# Side-chain replacements in a nanobody designed against a RelE/ParE family toxin

The target was a Streptomycetaceae protein assigned to the RelE/ParE toxin family of type II toxin-antitoxin systems. Its site spanned β-strands, helices and adjoining loops.

Target sequence: MTAEWYILLEEDTRETRRAEGVELRLHRWTLVATQHIDGDEAQAAAAAEKLALRHAPAVLARHARPGDTPARHAFLTQDGGWVVLVKQRHRECHIRVTTARLIHTQEEKEAPPKSFKEKLRSALEDPQPPEPASRPWKPGGET

Starting binder, a nanobody of 113 residues: EVQLVESGGGVVQPGGSLRLSCVASRISFRIDWMAWYRQTPGNQRDWLATIYNNGGTEYADSVKGRFTVSRDNAKNTVYLQMNSLRPEDTALYYCRDDVFGYWGQGTLVTVSS

The two are predicted to dock like this:
Amino acid sequence: MTAEWYILLEEDTRETRRAEGVELRLHRWTLVATQHIDGDEAQAAAAAEKLALRHAPAVLARHARPGDTPARHAFLTQDGGWVVLVKQRHRECHIRVTTARLIHTQEEKEAPPKSFKEKLRSALEDPQPPEPASRPWKPGGET
Amino acid sequence: EVQLVESGGGVVQPGGSLRLSCVASRISFRIDWMAWYRQTPGNQRDWLATIYNNGGTEYADSVKGRFTVSRDNAKNTVYLQMNSLRPEDTALYYCRDDVFGYWGQGTLVTVSS
Repeated sequence: MTAEWYILLEEDTRETRRAEGVELRLHRWTLVATQHIDGDEAQAAAAAEKLALRHAPAVLARHARPGDTPARHAFLTQDGGWVVLVKQRHRECHIRVTTARLIHTQEEKEAPPKSFKEKLRSALEDPQPPEPASRPWKPGGET
Repeated sequence: EVQLVESGGGVVQPGGSLRLSCVASRISFRIDWMAWYRQTPGNQRDWLATIYNNGGTEYADSVKGRFTVSRDNAKNTVYLQMNSLRPEDTALYYCRDDVFGYWGQGTLVTVSS
């Protein structure tokens, strides 16, 4: 089977939480895109370079104003990936861009839905309606 | 597979307006740069406009002031608003993903009396 090339784009996305009246800014790495490339390794590398040189991360794009030019340092690592530092208006975002081969794919499969007759039988046998609110799963509990 | 599908082409008189749409599927649209090109028979495809993922735009001199590119990330759609159309704007118009290199099939715009 022929290898399929992909671009993986990761961003240092931000999360703001309030705890005891204090605003906390947390760093969270997120895989924001996996993009198939119709082509070979060189074409994937070219796309990765374009993103490394110009991609505007969402956390900074929301605050951009006309005429802004963000600071950018794009590094090509020894293993061929990109690490990018972007800074604008006292905000900083880190980006990683890599090329990768897709090795394995498995599709999600859901159990078949109950038929009308099965739904009716269940309703006649169940003396209670479904609970109005779901109960959260407890860590370390039932699995 | 990735698909870019243009629509909105047609026949219009000189001075008229058209709005082209390009709907993208199975592509990382929000990080992408979307562009419009056009082609006349026997010629290369000419770049017209690009819209970057942050909403920034660039235009070829030949269409600046007459054409406006925009995007709607919720609909995975990029638009080209074409005003003050001229007979020389008659062409097959293509949407392109300039980062990943995918092309649409084209939509024809004819500007004639």

All structures and outcomes were computed predictions, and none was confirmed by experiment. Residues are numbered sequentially along each chain, not by an antibody scheme. Every replacement was made in the binder, and each variant was built on and compared with the working design, the best up to that point.

## 1. F29L+G56R+T57K

F29 in CDR1 and G56 and T57 in CDR2 had no lasting contact with the target. Replacing them left the nanobody a far weaker predicted binder, and the starting design was retained. The variant could not be placed reliably, so its contacts offered no explanation.

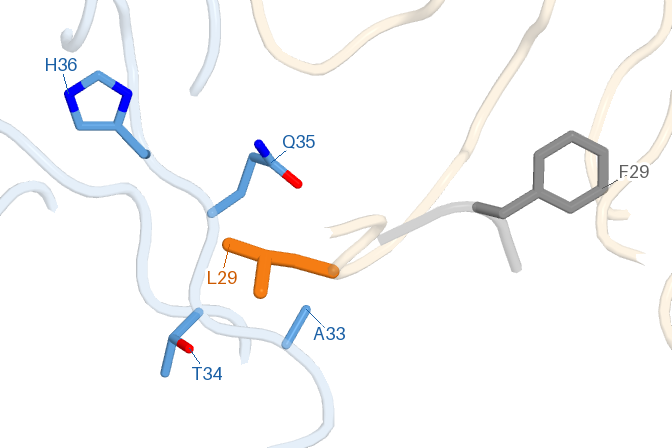
F29L overlaid on the earlier pose, with the old side chain gray, the new one orange and target A33, T34, Q35 and H36 blue. Dashes in these pictures mark polar contacts in a single prediction; a bond that most other predictions lack is treated as absent in the text.

## 2. N54V+V99I

N54 in CDR2 lay against target A56, and V99 in CDR3 against target L51. According to the model, the pair likely enhanced binding, and it was carried forward. V54 additionally reached target A61 and I99 reached target R54, while the backbone hydrogen bond of binder D98 moved from target K50 to R54. Broader nonpolar packing plausibly helped.

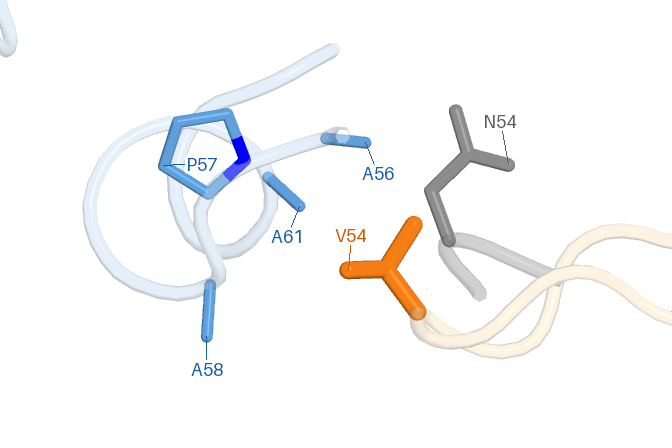
N54V beside target A56, P57, A58 and A61.

## 3. R26Q+F100R

R26 in CDR1 made a backbone hydrogen bond to target Q35, and F100 in CDR3 rested on target I7, Q35 and I37. Predicted binding moved sharply downward, and the variant was dropped. No dependable pose emerged. A charged arginine may have suited that largely nonpolar patch poorly, although R26Q could also have contributed.

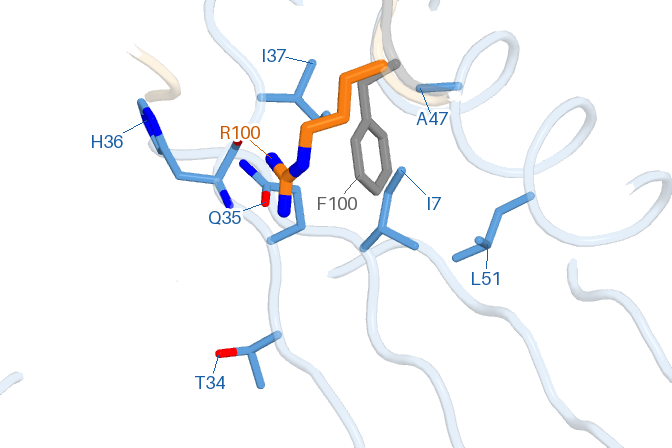
F100R overlaid on the earlier pose, near target I7, Q35, I37 and L51.

## 4. G56R+D98E+G101D

Neither G56 in CDR2 nor G101 in CDR3 steadily engaged the target, while D98 made a backbone hydrogen bond to target R54. The variant was predicted to bind better than the working design and succeeded it. E98 kept that bond, R56 met target A64 through packing and a hydrogen bond, and D101 formed salt bridges with target K50 and R54. Charge pairing and longer reach were both plausible causes. G56R was evidently tolerable here, which cast suspicion on its companions in variant 1.

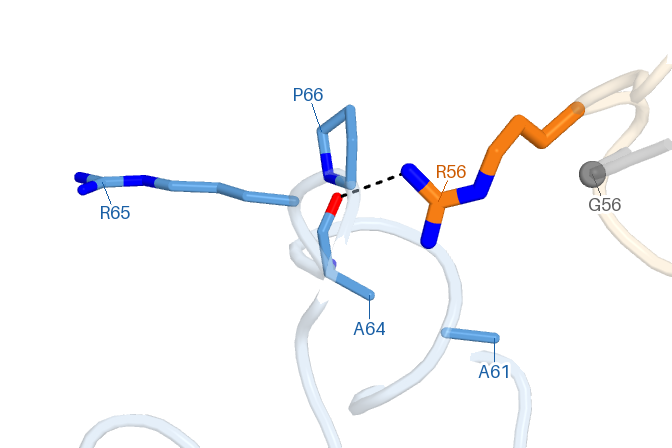
G56R beside target A61, A64, R65 and P66.

## 5. R26T+V54I+R56H+D101E

R26 contacted target E4, Q35 and H36, V54 touched target A58 and A61, R56 bonded to target A64, and D101 paired with target K50 and R54. With all four replaced, expected binding fell steeply, and none was kept. The pose was uncertain, but threonine and histidine probably lacked the reach and charge of the two arginines.

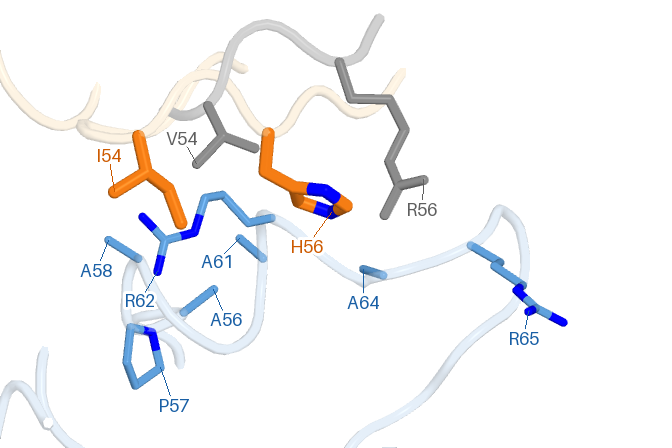
V54I+R56H near target A58, A61 and A64.

## 6. D32M+W33I+T50E+F100L

D32 in CDR1 and T50 in CDR2 had no consistent partners, W33 lay on target R54, and F100 touched target Q35, A47 and L51. The prediction was an improvement, and all four were adopted. In a shifted pose, E50 formed a salt bridge with target R54, I33 still packed against that arginine, and M32 and L100 both met target Q35. Binder I31 also gained contact with target L51. The new charge pair was a likely contributor, though it was not isolated.

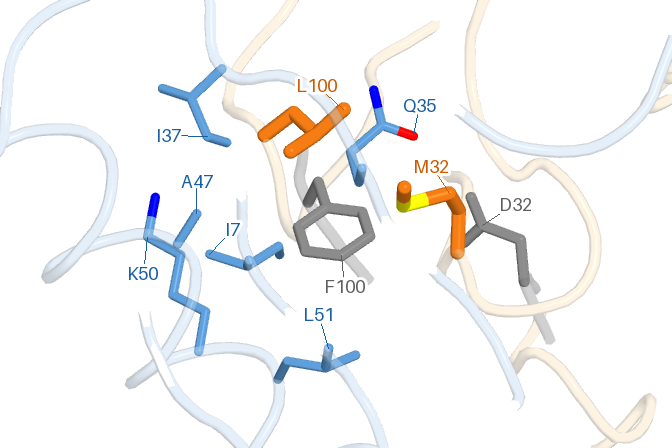
F100L+D32M near target Q35, I37, A47 and L51.

## 7. E50Y+E98N+I99K+Y102L

E50 paired with target R54. In CDR3, E98 grazed target K50 and R54, I99 lay against target K50 and L51, and Y102 hydrogen-bonded to target D38. The replacements left a much weaker binder in the model and were discarded. No pose was convincing. Removing two acids and adding a lysine beside a basic helix probably worked against charge complementarity.

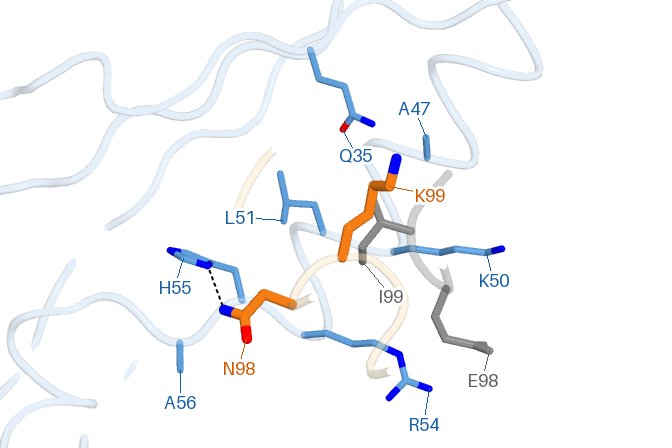
I99K+E98N near target K50, L51 and R54.

## 8. I33W+V54N+I99V

These replacements restored starting residues where I33 touched target R54, V54 target A56 and A61, and I99 target K50 and L51. The model indicated that they likely diminished binding, so the working design stood. W33 spread over target K50, L51 and R54, N54 lost target A61, and V99 exchanged target K50 for A47. The tryptophan's wider contact apparently brought no net benefit.

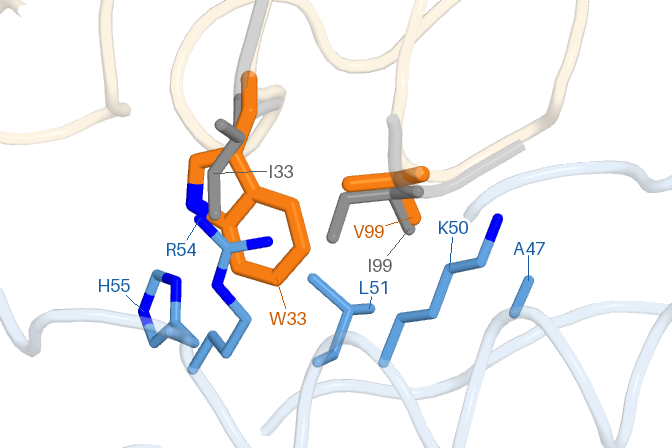
I99V+I33W near target A47, K50, L51 and R54.

## 9. I27H+E50Y

I27 in CDR1 only brushed target Q35, whereas E50 held the salt bridge to target R54. The direction of predicted binding was steeply downward, and the pair was rejected. H27 made a backbone hydrogen bond to target E142, but Y50 scarcely reached target R54. The lost charge pair seemed the likelier cause.

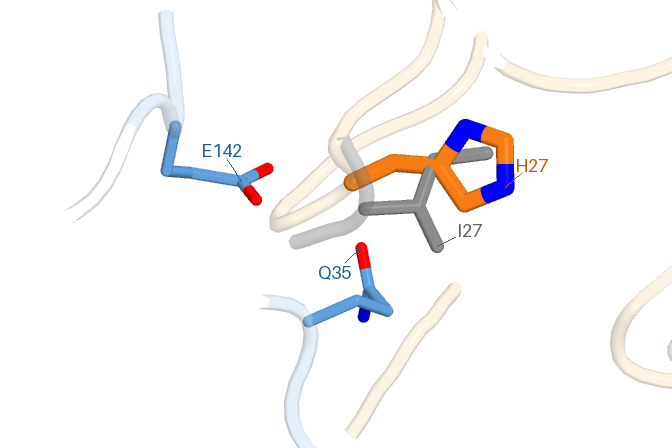
I27H with target Q35 and E142.

## 10. R30M+M32P+I99F

In CDR1, R30 formed a salt bridge with target E142 and M32 rested on target Q35, while I99 in CDR3 covered target K50 and L51. The variant was predicted to bind far worse than the working design and was set aside. Without a trustworthy pose the cause remained open, although proline may have distorted CDR1.

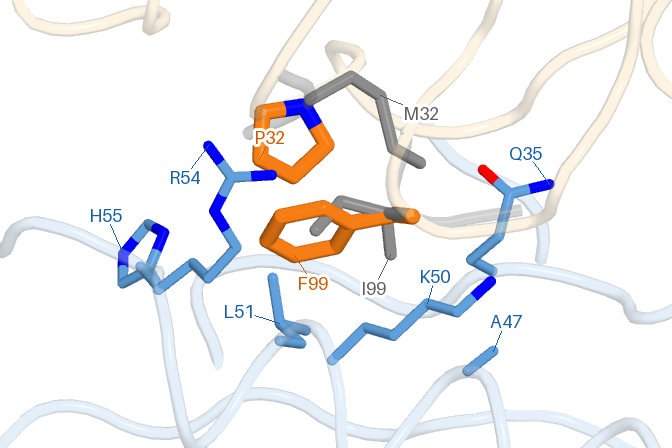
I99F+M32P overlaid on the earlier pose, near target Q35, K50 and L51.

## 11. I27G+S28R+I31S+D101E

S28 hydrogen-bonded to target T34 and Q35, and I31 nestled among target L9, A33, L51 and H55. I27 and D101 lightly touched target Q35 and K50, respectively. Once they were replaced, computed binding dropped greatly, and the working design was unchanged. The binder found no reliable placement, perhaps because serine could not fill the hydrophobic space that I31 had occupied.

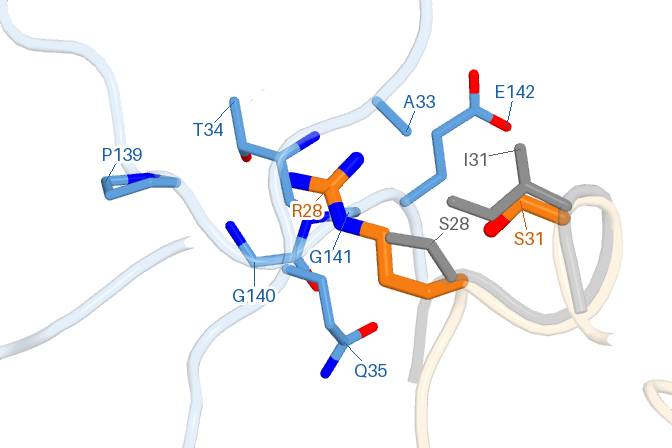
I31S+S28R overlaid on the earlier pose, near target A33, T34, Q35 and E142.

## 12. R26L+I33Q

R26 was by then marginal at target Q35, while I33 packed against target R54. The predicted result was a setback, and neither replacement was kept. L26 stayed marginal, Q33 hardly met target R54, and binder E50 and Y52 both lost their bonds to that arginine. Isoleucine may have held it in position for these polar partners.

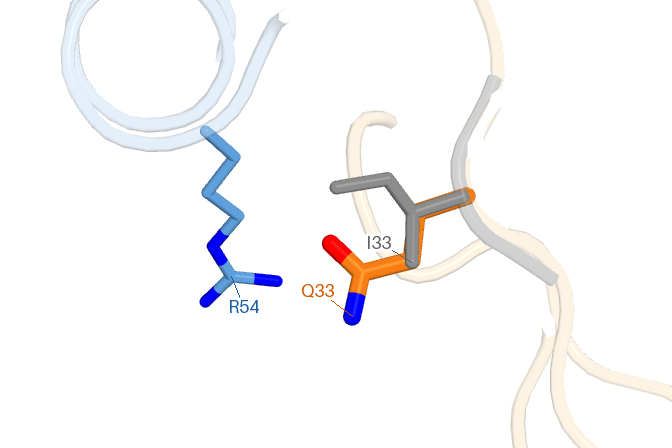
I33Q beside target R54.

## 13. R30S+V54N

R30 paired with target E142, and V54 touched target A56 and A61. The replacements left an about equally good predicted binder, and the working design stayed. S30 had no steady partner and N54 kept only target A56. The lost contacts therefore seemed dispensable, unless a regained salt bridge between binder D101 and target K50 compensated.

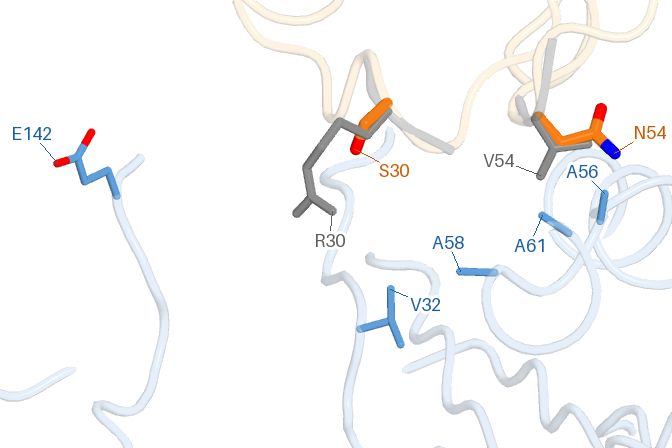
V54N+R30S with target V32, A56, A61 and E142.

## 14. R30N+E50W+I99D

R30 and E50 formed salt bridges with target E142 and R54, respectively, and I99 lay on target K50 and L51. By the model's account, the replacements likely reduced binding, and they were abandoned. The pose moved, leaving N30 and W50 without stable contacts, while D99 touched target L51 and made a backbone hydrogen bond to target R54. Binder I31, M32 and I33 each lost packing, which probably compounded the loss of the E50 salt bridge.

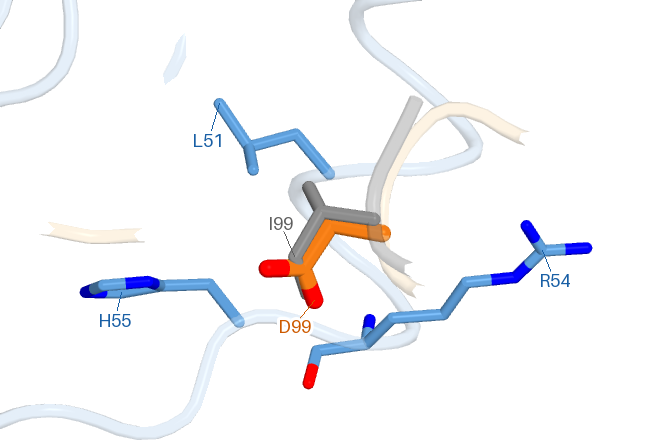
I99D near target L51, R54 and H55, with the old binder overlaid on the new pose.

## 15. I27V+S28V+Y52D

I27 skimmed target Q35, S28 hydrogen-bonded to target T34 and Q35, and Y52 in CDR2 bonded to target R54. Predicted binding moved upward, and the variant became the working design. V28 kept the backbone bond to target Q35 and packed against it, V27 and D52 were peripheral, and framework V2 gained a backbone bond to target D38. Valine may have suited the strand surface, and aspartate the nearby positive charge, but their effects were not separated.

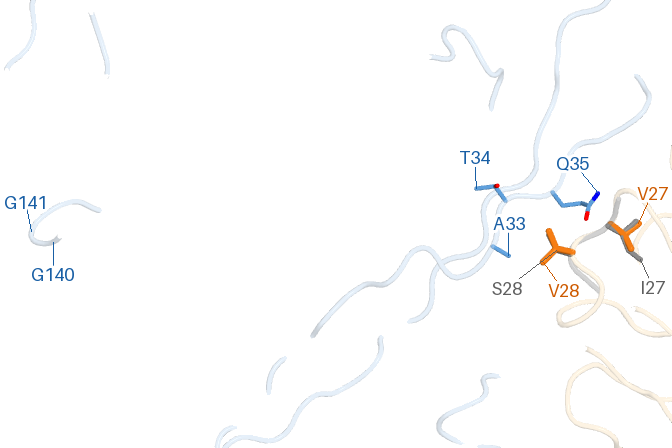
S28V+I27V beside target A33, T34 and Q35.

## 16. E50D+I99F+D101E

E50 paired with target R54, I99 rested on target K50 and L51, and D101 just reached target K50. With these replacements, expected binding went down, and they were not retained. F99 added packing against target R54 and E101 formed a salt bridge with target K50, but D50 made only glancing contact with target R54. Aspartate, one methylene shorter than glutamate, probably could not span the gap.

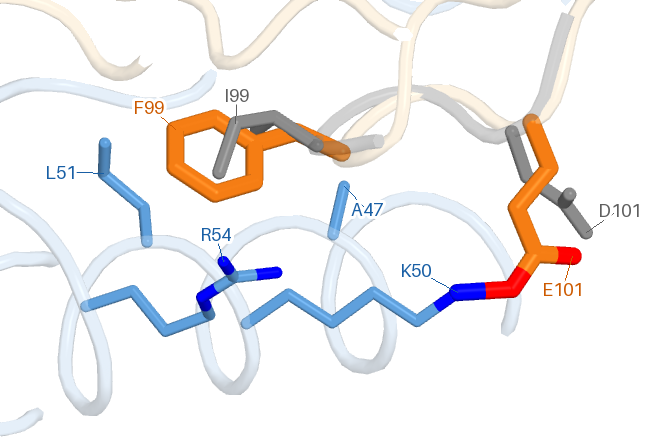
I99F+D101E near target A47, K50, L51 and R54.

## The final design and what the predictions favored

Variant 15 was the best overall, combining the replacements of variants 2, 4, 6 and 15. It was predicted to bind far better than the starting design, with a confidently modelled interface.

Final sequence: EVQLVESGGGVVQPGGSLRLSCVASRVVFRIMIMAWYRQTPGNQRDWLAEIDNVGRTEYADSVKGRFTVSRDNAKNTVYLQMNSLRPEDTALYYCRDEILDYWGQGTLVTVSS

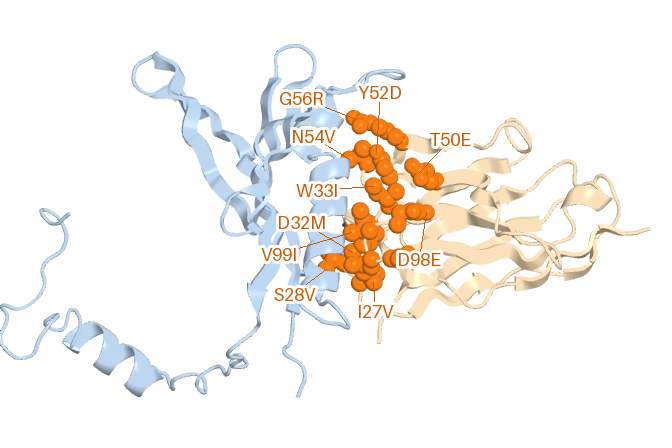
The final complex, with the target pale blue, the binder pale orange and side chains that differ from the start as orange spheres.

Because replacements always came in groups, preferences at single positions remained inferences. The clearest concerned target R54, where the predictions favored glutamate at binder position 50 for a salt bridge and isoleucine at 33 for packing. They also favored aliphatic side chains nearby: binder I31 among target L9, A33, L51 and H55, binder I99 on target K50 and L51, and binder V28, M32 and L100 around target Q35. Hydrogen bonds from binder N53 to target H55 and A56, and from binder Y102 to target D38, flanked this core. Binder positions 30 and 54 appeared more tolerant.

Every variant that replaced binder E50 or I99 was predicted to bind worse, and a salt bridge to target K50 did not ensure a gain. The predictions also argued, less directly, against polar residues at binder positions 31 and 33, proline at 32, and positive charge at 99 or 100.